# Mutating a nanobody against a Streptomyces SDR family oxidoreductase

Target, an SDR family oxidoreductase from Streptomyces: MPGGAAGRSLGESTAQDWTTTWELNAGHSARLAAAALPHLRAAGGGAVVVIASISGWKPGPQAQYGAAKAAQIHLVSSLARELGPDNIRVNAVSPGSMLIPGKRWDRMRTEDPAAYERFLDEFPARSLVSPVEVAEVVAFLLSDGARGISGANIPVDRAQNAPTPDGY

Starting nanobody, numbered sequentially along its chain: EVQLVESGGGLVQPGGSLRLSCAASGFTSSFDHKAWFRQAPGKEREFVAESMDEVLFVYGASVVGRFTMSRDDSKNTVYLQMNSLRAEDTAVYYCAAVVITEGGKVVTYWGQGTLVTVSS

Backbone model:
Amino acid sequence: MPGGAAGRSLGESTAQDWTTTWELNAGHSARLAAAALPHLRAAGGGAVVVIASISGWKPGPQAQYGAAKAAQIHLVSSLARELGPDNIRVNAVSPGSMLIPGKRWDRMRTEDPAAYERFLDEFPARSLVSPVEVAEVVAFLLSDGARGISGANIPVDRAQNAPTPDGY
Amino acid sequence: EVQLVESGGGLVQPGGSLRLSCAASGFTSSFDHKAWFRQAPGKEREFVAESMDEVLFVYGASVVGRFTMSRDDSKNTVYLQMNSLRAEDTAVYYCAAVVITEGGKVVTYWGQGTLVTVSS
Repeated sequence: MPGGAAGRSLGESTAQDWTTTWELNAGHSARLAAAALPHLRAAGGGAVVVIASISGWKPGPQAQYGAAKAAQIHLVSSLARELGPDNIRVNAVSPGSMLIPGKRWDRMRTEDPAAYERFLDEFPARSLVSPVEVAEVVAFLLSDGARGISGANIPVDRAQNAPTPDGY
Repeated sequence: EVQLVESGGGLVQPGGSLRLSCAASGFTSSFDHKAWFRQAPGKEREFVAESMDEVLFVYGASVVGRFTMSRDDSKNTVYLQMNSLRAEDTAVYYCAAVVITEGGKVVTYWGQGTLVTVSS
């Protein structure tokens, strides 16, 4: 889970849970990008990638996380336009669920394999995205090959959240 | 106490590659923001790249496409892979760790630097 989340359902989450979730995702990334801005300008520009999530538009149980990720995606569009004159490209990568050793999905695989098998039904290829696959897309977006890409949100989710003909 | 130790600098030919390391210790926060800066003789310190955990990646225009940050969280180490090196990349390279306090202030810690020389 890129960034992180505090709290649970709407009724079980506090104001602090929302503030913490905002800071772990959109808040800190915006402030750190702002702190980097004078350096990027002095360097003649640069490239920025923000790691968002499919949760930025796919509904899920922690609304505070989805809201923070949606804010990151919108932030990317805004900054791409604002910073474009400075030769700064800004893009988002939105991972789907990732298999990270010791984290939620890895633990589910061993602790509740039946639930894990049902979860795999969300992926046509029955495989979660790996951190390496996300990193390769980030590296591309930071390369000269992506010089024409700015303001984009690139899902990396093995079609976990691809719209269907029926439910788009 | 935050400690940053760079290594991996040295002499390399133009077109060559080097991988710098920055071993970090003493962090008490879940945020792991690291950056690379460089300073060539007679010039001001120049931003190279930064990474905040898995949330933010930023590269300066002079290194876009040639340099790549990566990390090994098991060693609390970040790397700077430098490819297609040029004479103008000659500099002392500094690792920096950026911490955001509870009050939202940004505090930067610096390493001692490691020298990279690109020369025939």

All structures and binding changes described here are computational predictions, not experimental observations.

## p.Asp53Ile/p.Phe57Leu

Modelled with the target, this CDR2 candidate is seemingly a stronger binder than the start, and it becomes the baseline. The starting nanobody has no reliable placement. Now its Leu57 forms a backbone hydrogen bond with Val49 in a target strand and rests against target Ile51, while its Ile53 finds no lasting partner. Leucine plausibly suits this nonpolar surface, but the two mutations' contributions cannot be separated.

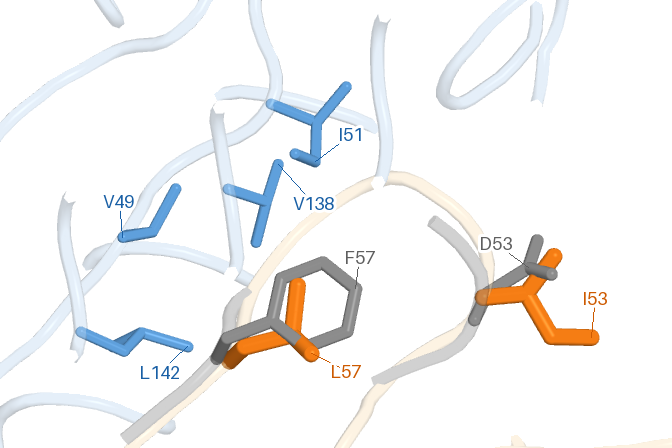
Close-up of p.Asp53Ile/p.Phe57Leu near target Val49 and Ile51, with old side chains gray, new ones orange and target residues blue. Each close-up shows one of several predicted models, with close polar atoms joined by dashes; the description keeps to bonds found in a majority of the models.

## p.Met52Thr/p.Val55Gly/p.Leu56Met

These mutations make for a worse predicted binder, so the baseline stays. In the baseline, binder Met52 touches target His28 and Leu32, and binder Leu56 also meets Leu32. Binder Val55 lies against target Ser29 and bonds through its backbone to target Ile51. The candidate cannot be placed reliably, leaving no new contacts to explain the loss.

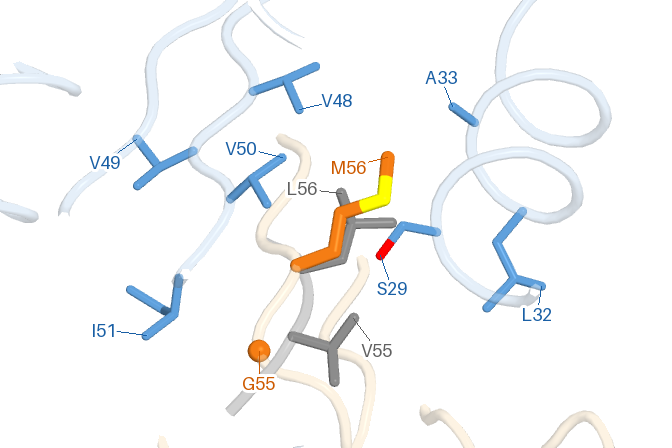
The p.Val55Gly and p.Leu56Met sites, with target Ser29, Leu32 and Ile51.

## p.Glu54Phe/p.Leu56Phe/p.Ile100Met

This candidate is likely a far looser binder than the baseline and is dropped. Before mutation, binder Glu54, Leu56 and Ile100 touch target Pro2, Leu32 and His28, respectively. Afterward, the binding position is uncertain. Two rigid aromatic rings may crowd CDR2, although no single mutation can be blamed.

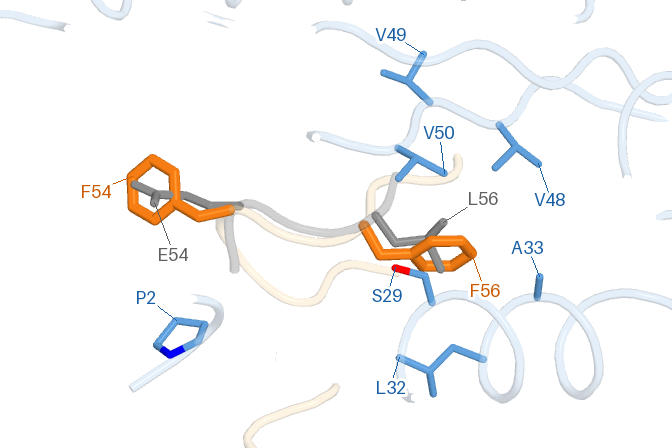
The p.Glu54Phe and p.Leu56Phe sites, with target Pro2, Leu32 and Val48.

## p.His33Thr/p.Ile100Leu/p.Thr108Val

Under these mutations, predicted affinity moves upward, and all three enter the baseline. Binder Thr33 in CDR1 keeps histidine's contact with target Leu32. In CDR3, Leu100 extends isoleucine's reach from target His28 to Arg31 and Leu32, while position 108 still has no consistent partner. Binder Leu56 also gains target Val50, and the backbone of binder Thr101 bonds to Arg31. Fuller coverage of the target helix may help, though no mutation is tested alone.

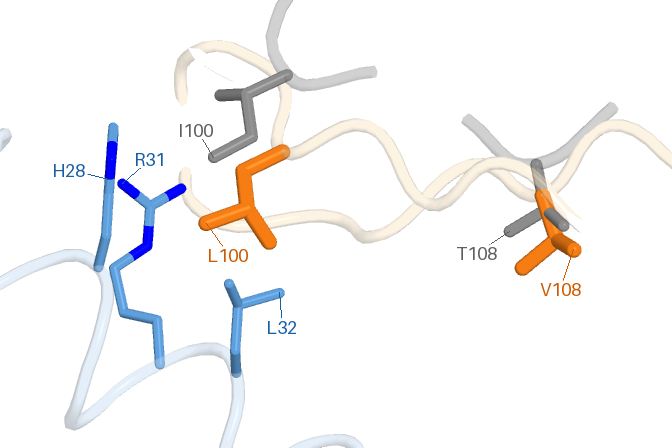
The p.Ile100Leu and p.Thr108Val sites, with target His28, Arg31 and Leu32.

## p.Tyr59Met

With p.Tyr59Met, affinity will probably stay put, and the baseline keeps tyrosine. Either residue at this CDR2 position makes a backbone hydrogen bond with target Ala47 and leans on target Leu142, suggesting that the ring is dispensable. Binder Val64 loses its contact with target Gly46, and binder Gly65 its backbone bond with Leu142, at no evident net cost.

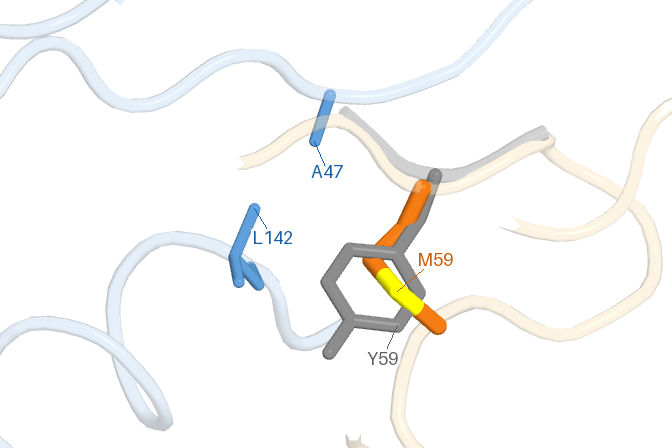
The p.Tyr59Met site beside target Ala47 and Leu142.

## p.Met52Leu/p.Leu100Tyr/p.Gly104Asp

This combination appears detrimental to predicted binding and is set aside. Binder Leu52 and Tyr100 retain target Leu32, but both lose target His28, and Tyr100 also loses Arg31. Binder Asp104, like glycine, only grazes Arg31, so the opposite charges form no evident salt bridge. Binder Leu57 leaves target Ile51, and binder Thr101 loses its bond to Arg31. Thinner coverage of the helix is a plausible cause.

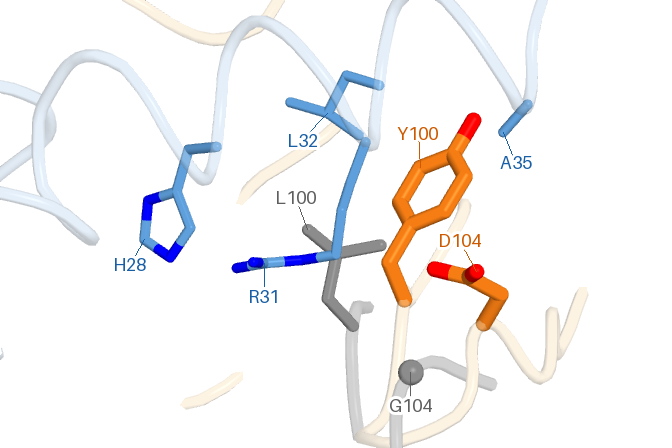
The p.Leu100Tyr and p.Gly104Asp sites, with target His28, Arg31 and Leu32.

## p.Leu56Met

The modelled p.Leu56Met candidate seems a stronger binder and becomes the baseline. Leucine touches target Leu32 and Val50; methionine keeps these and adds Ala33 and Val48. Its longer, flexible side chain probably fits better between the target's helix and strand. The gain comes even though binder Leu57 loses target Ile51 and Val138, and binder Thr101 loses its bond to Arg31.

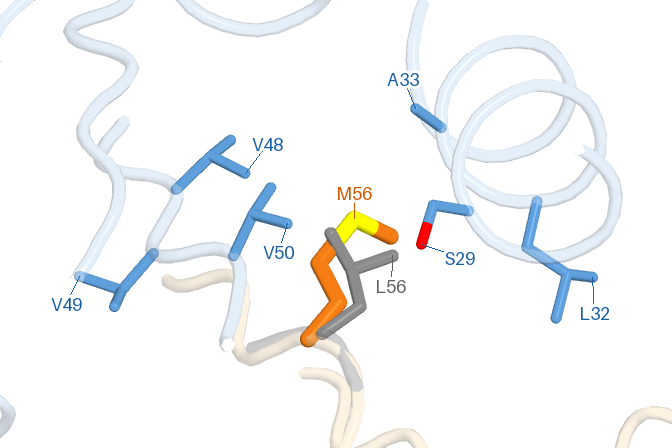
The p.Leu56Met site among target Leu32, Ala33, Val48 and Val50.

## p.Val55Gly

Against the target, p.Val55Gly makes for a much worse predicted binder, so valine stays. Binder Gly55 preserves the backbone bond with target Ile51 but gives up valine's contact with target Ser29. With the surrounding CDR2 residues as they are, removing the side chain may leave an unfilled gap or loosen the loop.

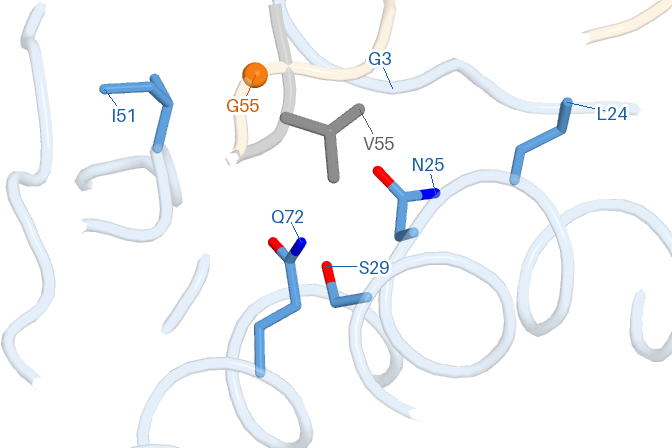
The p.Val55Gly site near target Ser29 and Ile51.

## p.Val55Ser

The p.Val55Ser candidate likely binds far more loosely than the baseline and is discarded. Binder Ser55 also keeps the bond with target Ile51 and loses Ser29, and a new contact between binder Val64 and target Leu142 does not compensate. In this setting, a small polar side chain seems no substitute for valine's bulk.

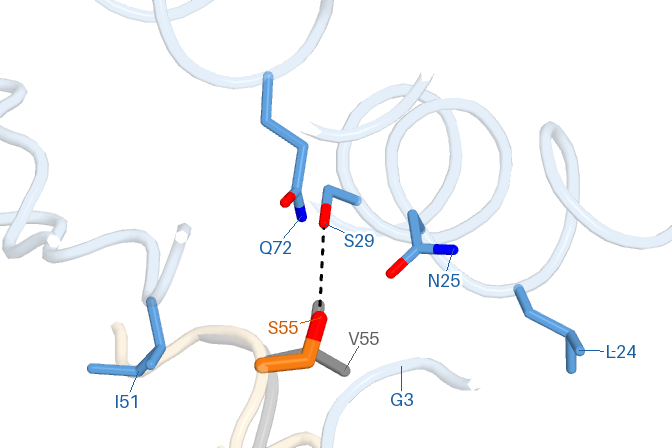
The p.Val55Ser site near target Ser29 and Ile51.

## p.Glu54Phe/p.Tyr59Val

Under this pair, computed affinity falls sharply, and the baseline is unchanged. Binder Glu54 only brushes target Met1, Pro2, Gly3 and Ile51, whereas Phe54 settles against Pro2. Binder Val59 keeps tyrosine's Ala47 bond and Leu142 contact. Binder Leu57 regains target Ile51 and Val138, and binder Val64 reaches target Asp144. These contacts do not explain the drop.

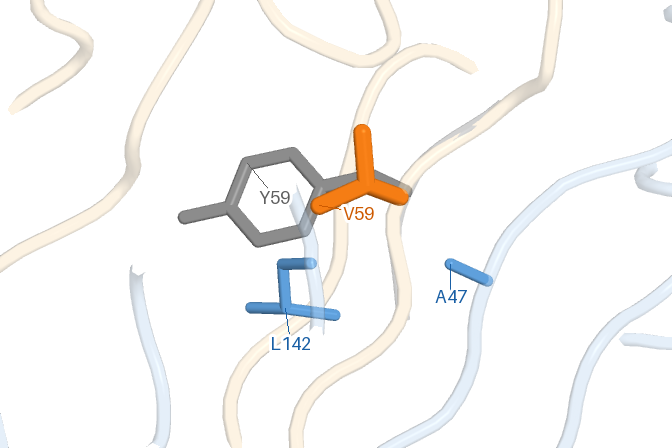
The p.Tyr59Val site, with target Ala47 and Leu142.

## p.Phe31Leu/p.Val98Asn

With these mutations, affinity will probably decrease, and neither is kept. In CDR1, Leu31 retains phenylalanine's contact with target His28 and adds Leu24. In CDR3, Asn98 loses valine's faint contact with target Leu32. A polar amide may suit that hydrophobic neighborhood poorly, but the lost aromatic ring could matter too.

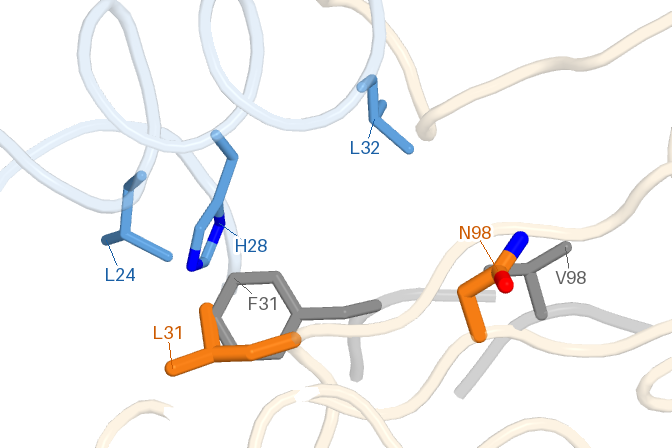
The p.Phe31Leu and p.Val98Asn sites, with target Leu24, His28 and Leu32.

## p.Glu54Asn/p.Leu57Ile/p.Tyr59His

This trio appears strongly detrimental to modelled binding, so the baseline stands. Binder Asn54 skims target Pro2 and Ile51, much as glutamate does. Binder Ile57 and His59 keep their backbone bonds with target Val49 and Ala47 and their contacts with Leu142. Ile57 even adds Ile51, and binder Val64 reaches target Asp144. The contacts offer no clear cause.

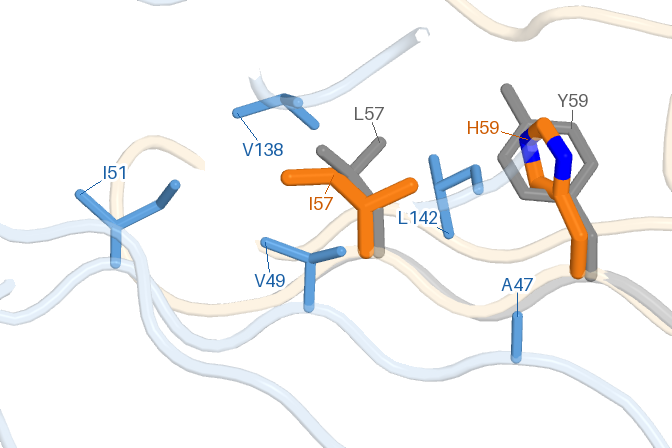
The p.Leu57Ile and p.Tyr59His sites, with target Ala47, Val49, Ile51 and Leu142.

## p.Leu57Lys

In the modelled complex, p.Leu57Lys is seemingly a much weaker binder, and leucine remains. Binder Lys57 keeps both the backbone bond with target Val49 and the contact with target Leu142. The likely problem is chemical: lysine brings a charge to a hydrophobic patch, where shedding water is costly.

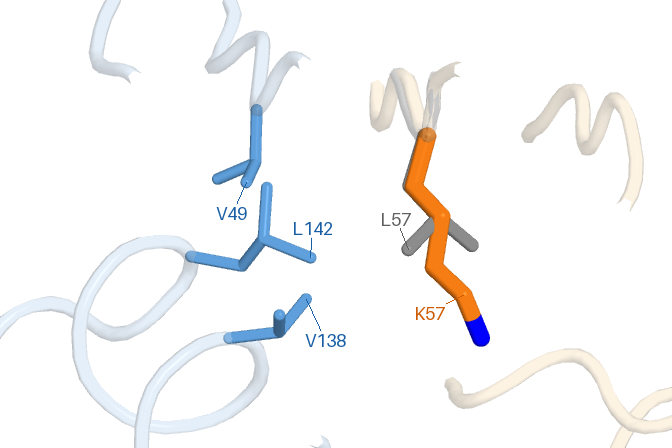
The p.Leu57Lys site near target Val49, Val138 and Leu142.

## p.Glu54Gly

The p.Glu54Gly mutation makes for a better predicted binder and joins the baseline. Glutamate's glancing contacts with target Met1, Pro2 and Gly3 disappear, leaving only a light touch on Ile51. Glycine may relieve crowding or let CDR2 turn more easily. That would fit the losses in candidates carrying phenylalanine or asparagine here, though those have other mutations too.

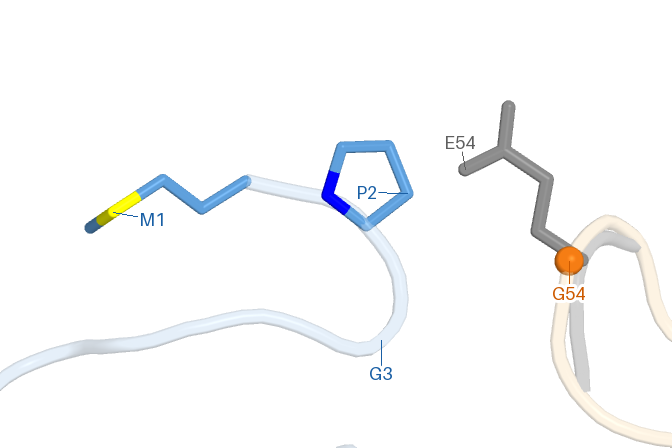
The p.Glu54Gly site beside target Met1, Pro2 and Gly3.

## p.Met52Thr/p.Val55Gly/p.Val58Leu

This candidate is likely a tighter binder than the baseline, and all three mutations are kept. Binder Thr52 trades methionine's contacts with target His28 and Leu32 for close contact and a hydrogen bond with Ser29. Binder Gly55 loses Ser29 but keeps its Ile51 bond. At binder position 58, leucine retains target Val48 and exchanges Leu40 for Ala33.

Nearby, binder Ile53 and Gly54 gain hydrogen bonds from their backbones to target Gly3 and Gln72, respectively, and binder Val64 shifts from target Ser143 to Leu142. Binder Phe31 loses His28, and binder Met56 loses Leu32.

Threonine may take over Ser29 from valine, but that is not the whole explanation, because Thr52 and Gly55 appear together in an earlier, poorer candidate. The rest of this sequence, perhaps Gly54 or Leu58, seems to matter.

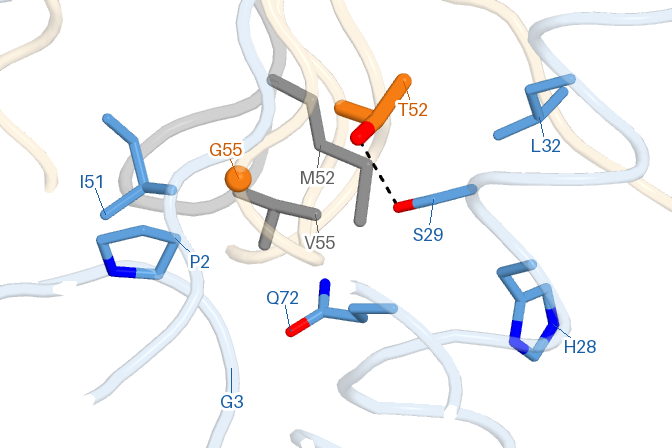
The p.Met52Thr and p.Val55Gly sites, with target Gly3, Ser29, Ile51 and Gln72.

## What the target wants from a binder

The last candidate is the best overall, with a confidently modelled interface and far better predicted binding than the start.

Final nanobody: EVQLVESGGGLVQPGGSLRLSCAASGFTSSFDTKAWFRQAPGKEREFVAESTIGGMLLYGASVVGRFTMSRDDSKNTVYLQMNSLRAEDTAVYYCAAVVLTEGGKVVVYWGQGTLVTVSS

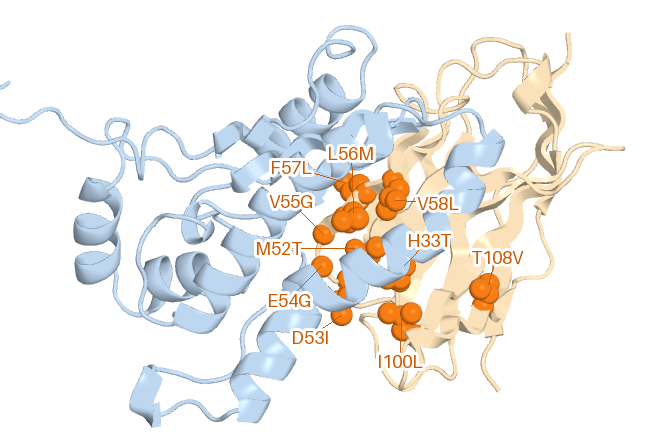
The whole final complex, with the target pale blue, the binder pale orange and side chains that differ from the start as orange spheres.

The predictions favor a CDR2 that runs along the target's strand. Binder Gly55, Leu57, Tyr59 and framework Ala61 pair through their backbones with target Ile51, Val49, Ala47 and Gly45, respectively. Nonpolar side chains support this pairing: flexible methionine at 56 and leucine at 58 reach target Ala33 and Val48, leucine suits 57, and tyrosine or methionine at 59 covers Leu142.

On the target's helical surface, the models favor binder Leu100 across His28, Arg31 and Leu32, with binder Thr33 and Val98 also against Leu32. The binder's framework Phe37 and Phe47 meet target His39. Near target Ser29, the preferred binder loop combines a hydrogen-bonding threonine at 52 with glycines at 54 and 55.

The predictions argue against lysine at binder position 57, and against shrinking Val55 without changing its neighbors. Aromatic residues at 54, 56 or 100 and asparagine at 98 also look unfavorable, though the evidence comes only from combined mutations.